# Side-chain replacements in an antibody Fv against a 2-oxoglutarate dehydrogenase E1 domain protein

A glutamine, the first of an adjacent pair in a loop just beyond a helix, marked the site where both antibody chains met the target. That target was the 2-oxoglutarate dehydrogenase E1 component/KDG C-terminal domain-containing protein from Mucoromycota. All complexes were modeled, and the binding outcomes drawn from them were predictions, not measurements.

Target: MGPGTSFQPVLGDSTIEDTSQVEKVVFVSGKFYYDLVKEREQRGMKDRMALVRIEELSPFPKNELKKEIEKYQQASEFVWCQEEPQNAGAYAFMSPRLNQLIPEGKVSFLVK

Starting Fv: VH: QVQLQESGPGLVKPSETLSLTCTVSGFSISNNVWHWVRQAPGKGLEWLGVIRSGGRTTYNTPFTSRLTISVDTSKNQFSLKLSSVTAADTAVYYCARSESYYFAHWGQGTLVTVSS VL: EIVLTQSPDFQSVTPKEKVTITCRASQSIAWLLHWYQQKPDQSPKLLIKHADELESGIPSRFSGSGSGTDFTLTINSLEAEDAATYYCQQYINGLATFGQGTKLEIK

Backbone model:
Amino acid sequence: MGPGTSFQPVLGDSTIEDTSQVEKVVFVSGKFYYDLVKEREQRGMKDRMALVRIEELSPFPKNELKKEIEKYQQASEFVWCQEEPQNAGAYAFMSPRLNQLIPEGKVSFLVK
Amino acid sequence: QVQLQESGPGLVKPSETLSLTCTVSGFSISNNVWHWVRQAPGKGLEWLGVIRSGGRTTYNTPFTSRLTISVDTSKNQFSLKLSSVTAADTAVYYCARSESYYFAHWGQGTLVTVSS
Amino acid sequence: EIVLTQSPDFQSVTPKEKVTITCRASQSIAWLLHWYQQKPDQSPKLLIKHADELESGIPSRFSGSGSGTDFTLTINSLEAEDAATYYCQQYINGLATFGQGTKLEIK
């Protein structure tokens, strides 16, 4: 209805003040995000790791993800991170789509 | 209006240190990402390195042992020092500001000749 | 590490013709490729960012396309002022590189 109520399928990391210092970008959905925030702080990676939340996987938010990737072109690694094992969760959906978006050799997947 | 202006000696002797300064107006030096790029006469553009907010630098691989980029916030300037120069370092040197990993703002360039 | 190879190195062109310049990356850089124009004795000028986004103030006769490893800069109706050297650039992995340049001269 109103312009101030739009849904955003991808939420960037507002805690990153200088994107040019980020080495790793982690895409995550759901409450697992909060575990990763704590892990980042424990490892002292606050300025070097961006946590990008994906709120809706389908339809695939290609344009929103492209804008996030453009912020972090110097990053050496882009990671899809999920709590589920590889044969569960969104891995099968995300893997081929992220591999098409991300520069060659920079995508990895962290599953449990 | 953003302006970048290179300054420094136009002639440097072999084995000495090339030293340049870029004076910035229209932007704060502290909140931006600053680069040095050079171009040998008749040749293409060569990226030398970057200094980011907080002072972190990255240098292009051939220059990691010879290049220093630094910032002077009180003068709104950033600088280049390239040690042990040879004739191969003769070039026009540009300072530049990046925005989303492309270079939207450039200085006008200054020629530095390495010669006895 | 990422090499950008432009083609051709040099081209003599006629006004009002369509001109195409290519840039090929040694590995996929997605759409993260930018184009510059440099006229004699001038600083480079940004033309196109992120493969196909025209920079503000650049004439609409310039356009870019491509993704992955193959990119194209097109000038749809060449004007005499477009005589210049053109460079592609990328910044993946924190190391910026430029193509070797393509020089256009007006016939």

Heavy- and light-chain residues are prefixed H: and L:, and target residues have no prefix. Numbering is sequential along each chain.

Initially, H:S100, L:H50 and L:N93 hydrogen-bonded to that glutamine, Q73, while H:Y101 lay along E70 to Q74. CDR-H2 reached S20, Q21 and E23, and CDR-L1 covered the helical residues K66, I69 and E70, together with L101, P103 and E104. This design served as the first lead.

## Step 1: H:R52T, H:R56S and L:L32E

The replacements H:R52T, H:R56S and L:L32E were far inferior by the score, and the starting design was kept. No reliable complex emerged. Both CDR-H2 arginines had bonded to target backbone, at S20 and Q21, and H:R56 had formed a salt bridge with E23. Removing them while placing a carboxylate near E70 probably suited this acidic surface poorly.

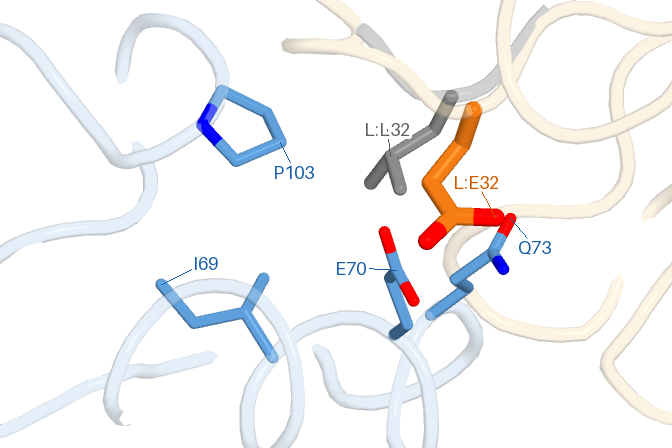
L:L32E, laid onto the earlier pose, is shown near E70, Q73 and P103, with the old side chain gray, the new one orange and target residues blue. Throughout, dashed lines are the polar contacts of just the one model drawn; a bond that most other predictions lack is treated as absent in the text.

## Step 2: L:W31F and L:Y91F

Together, L:W31F and L:Y91F were expected to enhance affinity, and the variant became the current lead. L:F31 still rested against K66, I69 and E70, but gave up L101 and the indole's hydrogen bond to E70. L:A30 gained L101 and I102, and L:L32 gained P103, suggesting that a smaller ring let CDR-L1 settle closer, although H:R52 lost its packing on S20 and Q21. Either ring at L:91 only grazed Q73 and Q74.

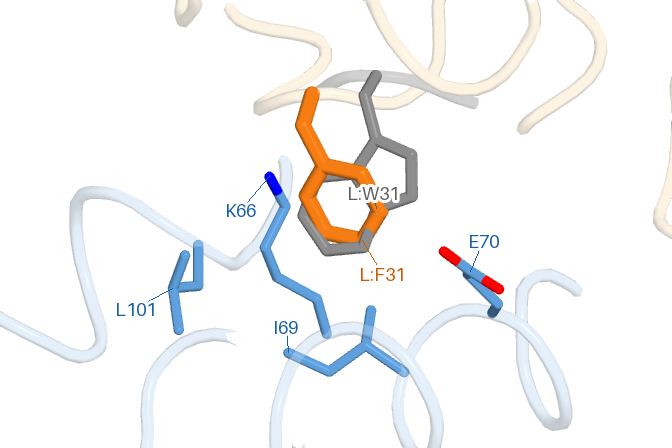
L:W31F is shown beside K66, I69, E70 and L101.

## Step 3: L:A30I and L:H50F

A large reduction in affinity was expected from L:A30I with L:H50F, and neither was retained. The antibody adopted a different pose. L:I30 met P96 and R97 instead of L101 to P103, while L:F50 in CDR-L2 left E70 for K62, Q100 and L101. Added bulk at L:30, loss of the histidine's hydrogen bond to E70, or both may have displaced it.

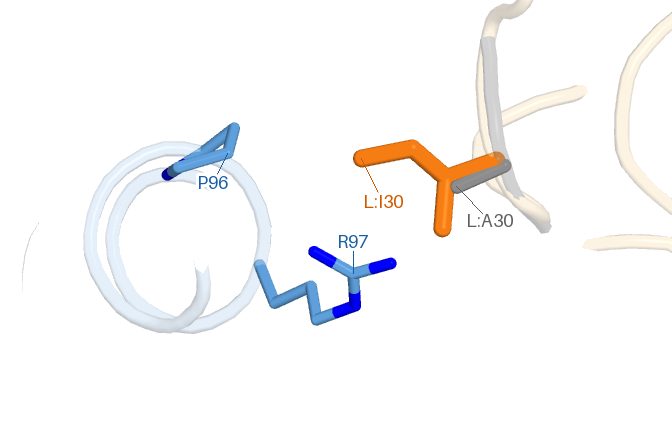
L:A30I is shown near P96 and R97, with the old binder laid onto the new pose.

## Step 4: H:Y101N and L:Q27Y

Pairing H:Y101N with L:Q27Y gave a design far inferior to the current lead by the score. In CDR-H3, the asparagine hydrogen-bonded to Q73 but no longer covered Q74. L:Y27 leaned on E104, and hydrogen bonds appeared elsewhere to D18, E70 and Q74. These gains may have been too little to replace a broad aromatic surface.

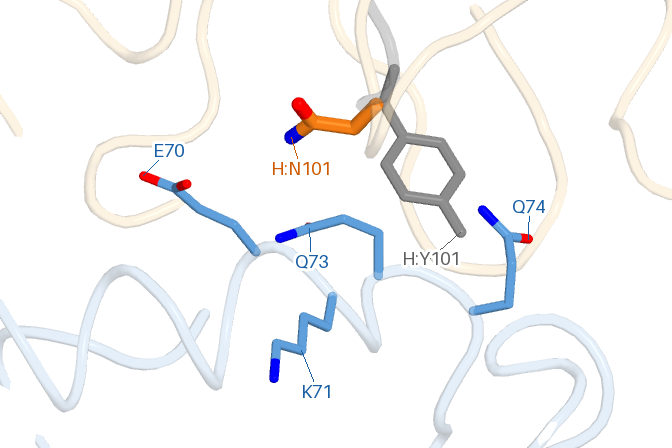
H:Y101N appears with E70, K71, Q73 and Q74.

## Step 5: H:S100V, H:Y101F and L:G94R

The combination of H:S100V, H:Y101F and L:G94R was expected to reduce affinity and was set aside. H:V100 touched E70 but lacked the serine's backbone bond to Q73. H:F101 preserved the packing on Q73 and Q74, and L:R94 added contact with Q74 and the S20 backbone. A less polar CDR-H3 was a plausible cost, though no replacement was isolated.

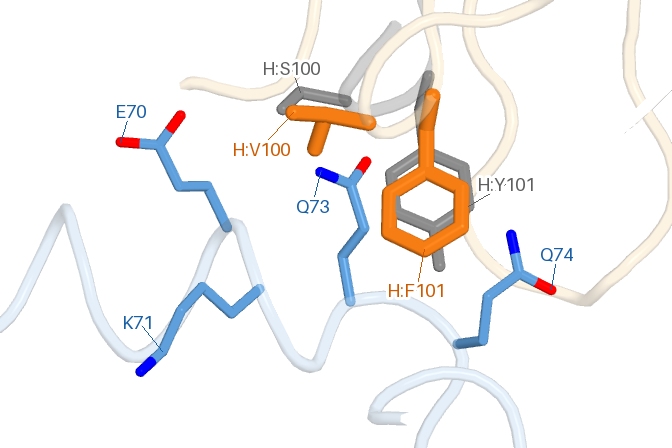
H:Y101F and H:S100V are drawn beside E70, K71, Q73 and Q74.

## Step 6: H:A104L, L:F31W and L:I92V

With H:A104L, L:F31W and L:I92V, the design was inferior by the score, leaving the current lead unchanged. The restored tryptophan regained L101 but lost I69, perhaps fitting the helix less well than phenylalanine. L:V92 kept the isoleucine's contacts with P103 and K106, and neither residue at H:104 engaged the target consistently.

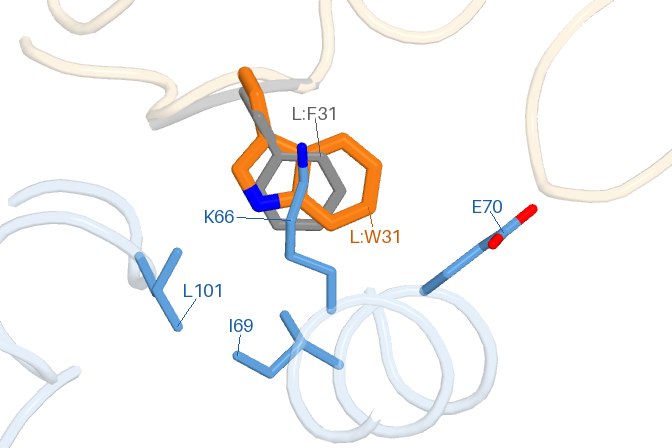
L:F31W is shown against K66, I69, E70 and L101.

## Step 7: H:S100N, L:I29A and L:A30G

Affinity was expected to fall sharply with H:S100N, L:I29A and L:A30G, which were dropped. The variant could not be placed with confidence. Glycine removed the methyl group from a residue nestled against L101, I102 and P103. L:I29 had scarcely reached the target but may have supported CDR-L1, and the asparagine may have disturbed the backbone bond from H:100 to Q73.

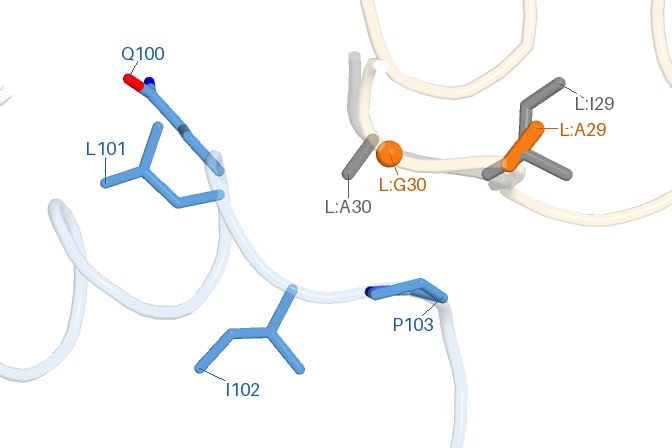
L:A30G and L:I29A, laid onto the earlier pose, appear beside Q100 to P103.

## Step 8: H:R52Y, H:Y101T and L:F31S

By the score, H:R52Y, H:Y101T and L:F31S made a design far inferior to the current lead. Its binding geometry was uncertain. Small polar side chains had replaced the rings covering Q73 and Q74 and the K66 to E70 helix, probably stripping packing from both chains. H:R52 had only brushed Q74, so the tyrosine's role was unclear.

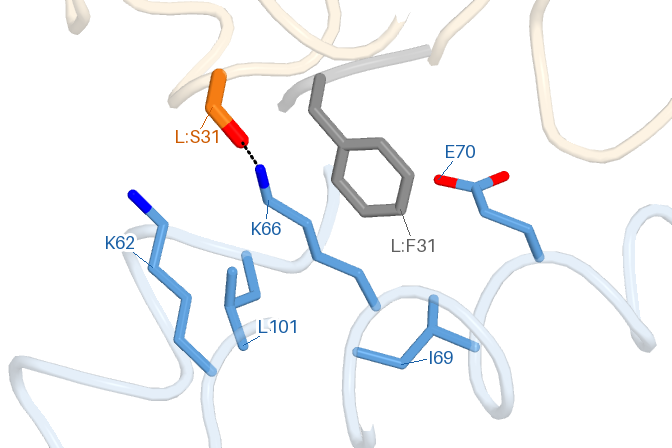
L:F31S is drawn with K62, K66, I69, E70 and L101.

## Step 9: H:N31K, L:I92V and L:G94R

The set H:N31K, L:I92V and L:G94R was superior by the score and entered the current lead. In CDR-L3, L:R94 kept the glycine's backbone bond to Q74, while also lying against that residue and bonding to its backbone. L:V92 held P103 but lost K106, and H:K31 made no stable contact. The fuller grip on Q74 was the likeliest benefit. Both light-chain replacements had appeared in inferior combinations, showing how much an outcome depended on accompanying changes.

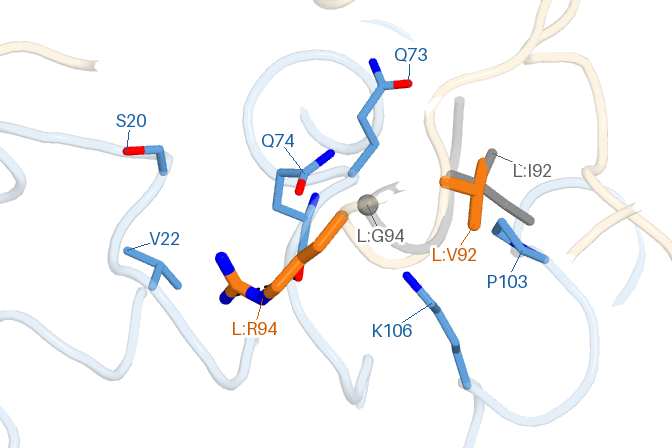
L:I92V and L:G94R are shown with S20, Q73, Q74, P103 and K106.

## Step 10: L:A30Y and L:V92Q

Introducing L:A30Y and L:V92Q was expected to reduce affinity greatly, so the current lead stood. Modeling gave no dependable arrangement. Alanine and valine had offered compact nonpolar surfaces to the L101 to P103 patch, where tyrosine was probably too large and glutamine possibly too polar.

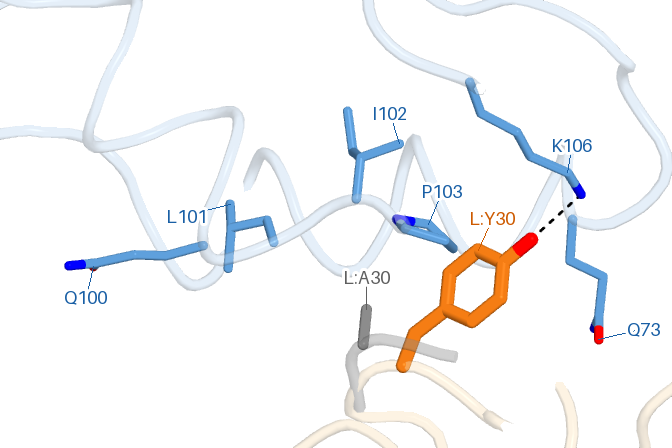
L:A30Y appears near Q100, L101, I102 and P103.

## Step 11: H:S100L, L:F31R and L:V92F

The variant bearing H:S100L, L:F31R and L:V92F was far inferior by the score and was discarded. Without a trustworthy pose, only the former contacts offered clues. Arginine replaced a ring lying on I69 with a positive charge near K66, while the larger residues at L:92 and H:100 may have crowded P103 and Q73.

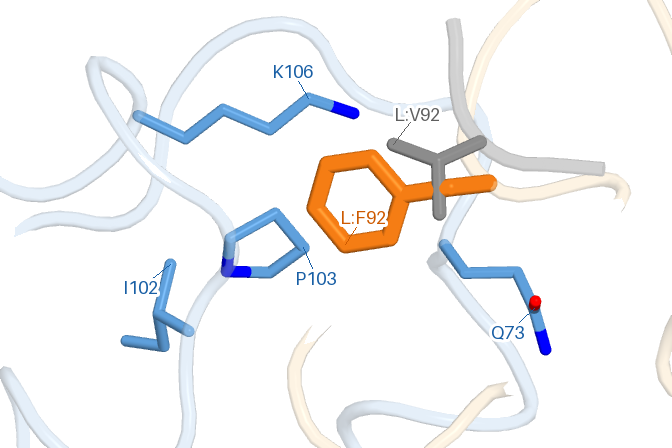
L:V92F, laid onto the earlier pose, is shown with Q73, I102, P103 and K106.

## Step 12: L:F91P

On its own, L:F91P was expected to reduce affinity and was not kept. Proline touched Q73, but the backbone bond to Q74 disappeared, as did the packing of H:Y101 on Q73 and L:S28 on E104. Its constrained backbone may have reshaped CDR-L3, at a cost that new heavy-chain bonds to D18, Q21 and E70 did not offset.

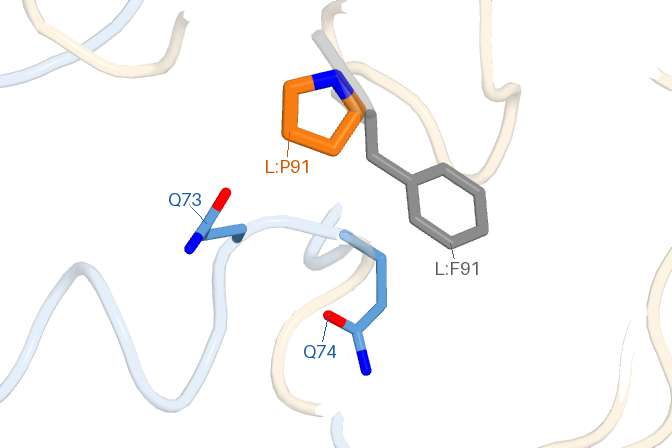
L:F91P is drawn beside Q73 and Q74.

## Step 13: H:Y101F, L:I29A and L:A30G

Combining H:Y101F, L:I29A and L:A30G proved inferior to the current lead by the score. In a shifted pose, H:F101 lay against I69, Y72 and Q73, and H:V33 reached Q73 and Q74. However, L:G30 only skimmed the patch that alanine had occupied, and L:F91 lost its bond to Q74. As in step 7, trimming CDR-L1 seemed to loosen its fit.

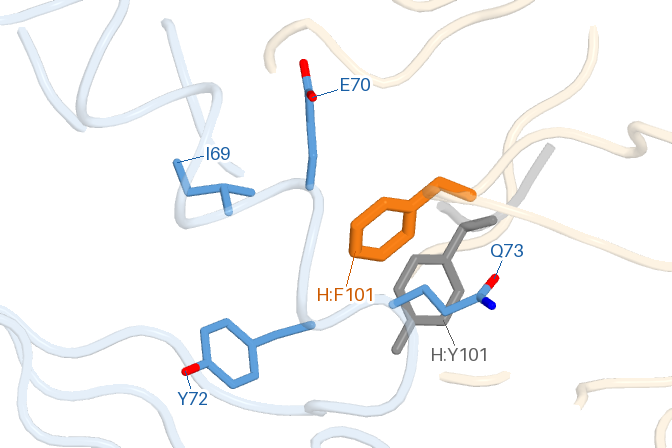
H:Y101F is shown with I69, E70, Y72 and Q73, with the old binder laid onto the new pose.

## Step 14: L:F91Y

The reversion L:F91Y was expected to enhance affinity, and it was carried into the current lead. The pose shifted, and the tyrosine packed against Q73 and Q74 and hydrogen-bonded to Q74. H:V33 also met both glutamines and H:K31 reached D18, although H:Y101 released Q74 and L:L32 released Q73. A ring bearing a hydroxyl plausibly suited these amide side chains. The same tyrosine had hardly touched them at the start, so its role apparently depended on its surroundings.

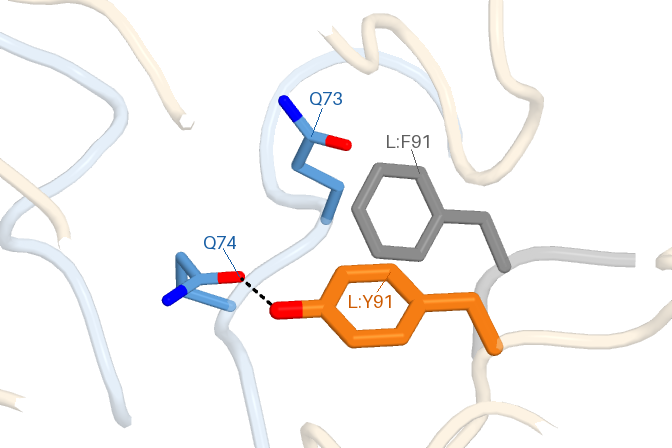
L:F91Y is shown next to Q73 and Q74.

## Step 15: L:R94N

The single replacement L:R94N was far inferior by the score, and arginine stayed. Asparagine still touched Q74 but made no bond to its backbone. The pose moved, and H:K31 and H:V33 lost their contacts with D18, Q73 and Q74. Arginine's long reach therefore seemed to help position both chains.

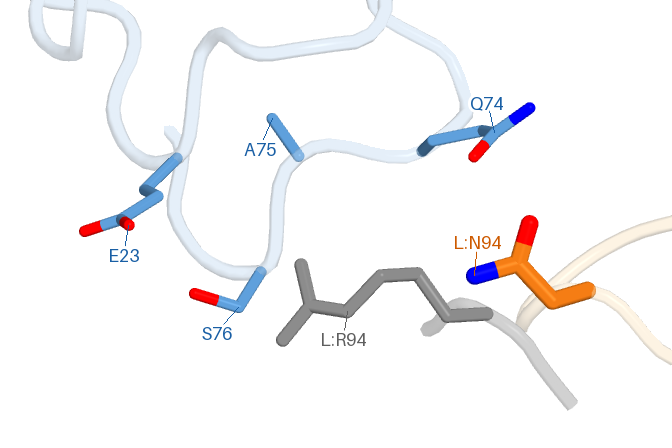
L:R94N appears with E23, Q74, A75 and S76.

## Step 16: H:R52L, H:Y101S and L:Y91T

Jointly, H:R52L, H:Y101S and L:Y91T were expected to reduce affinity severely, and none was adopted. No convincing complex was obtained. In the current lead, H:R52 bonded to the S20 backbone and paired with E23, which a leucine side chain could not do. The two tyrosines had together covered E70 and Y72 to Q74, a span probably beyond serine and threonine despite their hydroxyls.

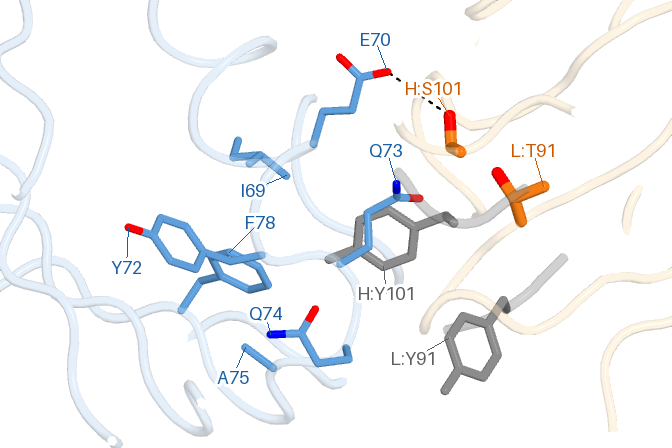
H:Y101S and L:Y91T are drawn near E70, Y72, Q73 and Q74.

## Step 17: H:V33F

H:V33F, in CDR-H1, was inferior by the score, so valine remained. The phenylalanine contacted S20 instead of Q73 and Q74, while H:K31 lost D18 and H:R52 lost its salt bridge with E23. The ring was probably too bulky, and relief of the like-charge approach between H:R56 and R48 did not compensate.

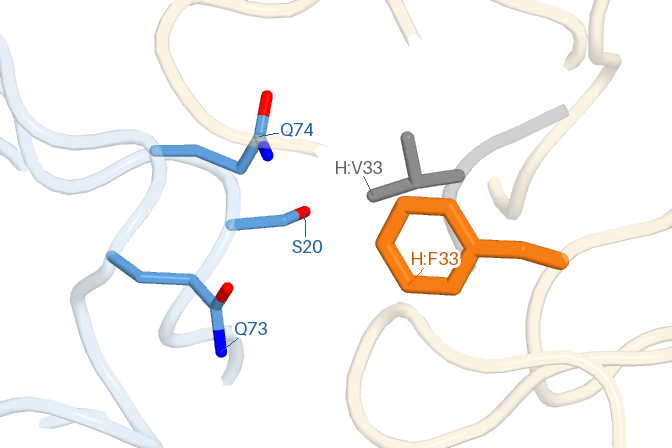
H:V33F is shown with S20, Q73 and Q74.

## The design with H:N31K, L:W31F, L:I92V and L:G94R

The lead from step 14 was the best overall, far superior to the start by the score, and its interface was predicted with confidence.

Final Fv: VH: QVQLQESGPGLVKPSETLSLTCTVSGFSISKNVWHWVRQAPGKGLEWLGVIRSGGRTTYNTPFTSRLTISVDTSKNQFSLKLSSVTAADTAVYYCARSESYYFAHWGQGTLVTVSS VL: EIVLTQSPDFQSVTPKEKVTITCRASQSIAFLLHWYQQKPDQSPKLLIKHADELESGIPSRFSGSGSGTDFTLTINSLEAEDAATYYCQQYVNRLATFGQGTKLEIK

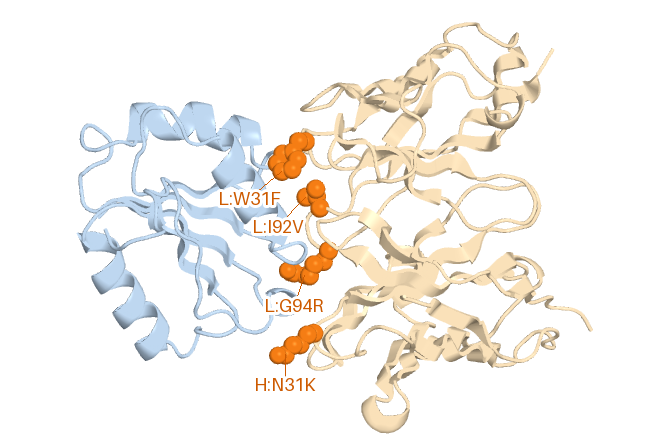
The whole final complex is shown with the target pale blue, the binder pale orange and side chains differing from the start as orange spheres.

The predictions favored enclosing Q73 and Q74 with tyrosines at H:101 and L:91, a compact valine at H:33 and an arginine at L:94 that reached the Q74 backbone. Single replacements supported the choices at H:33, L:91 and L:94, whereas the other preferences were inferred from combinations.

Around that center, the models favored phenylalanine at L:31 against K66, I69 and E70, with alanine at L:30 and a modest aliphatic residue at L:92 against L101 to P103. Polar H:S100 and L:H50 bonded to E70, and arginines at H:52 and H:56 paired with E23. Predicted affinity suffered in designs that exchanged the interface rings for short side chains, added bulk at H:33, H:100, L:30 or L:92, trimmed L:I29 and L:A30, shortened L:R94, or removed the CDR-H2 arginines while adding negative charge near E70.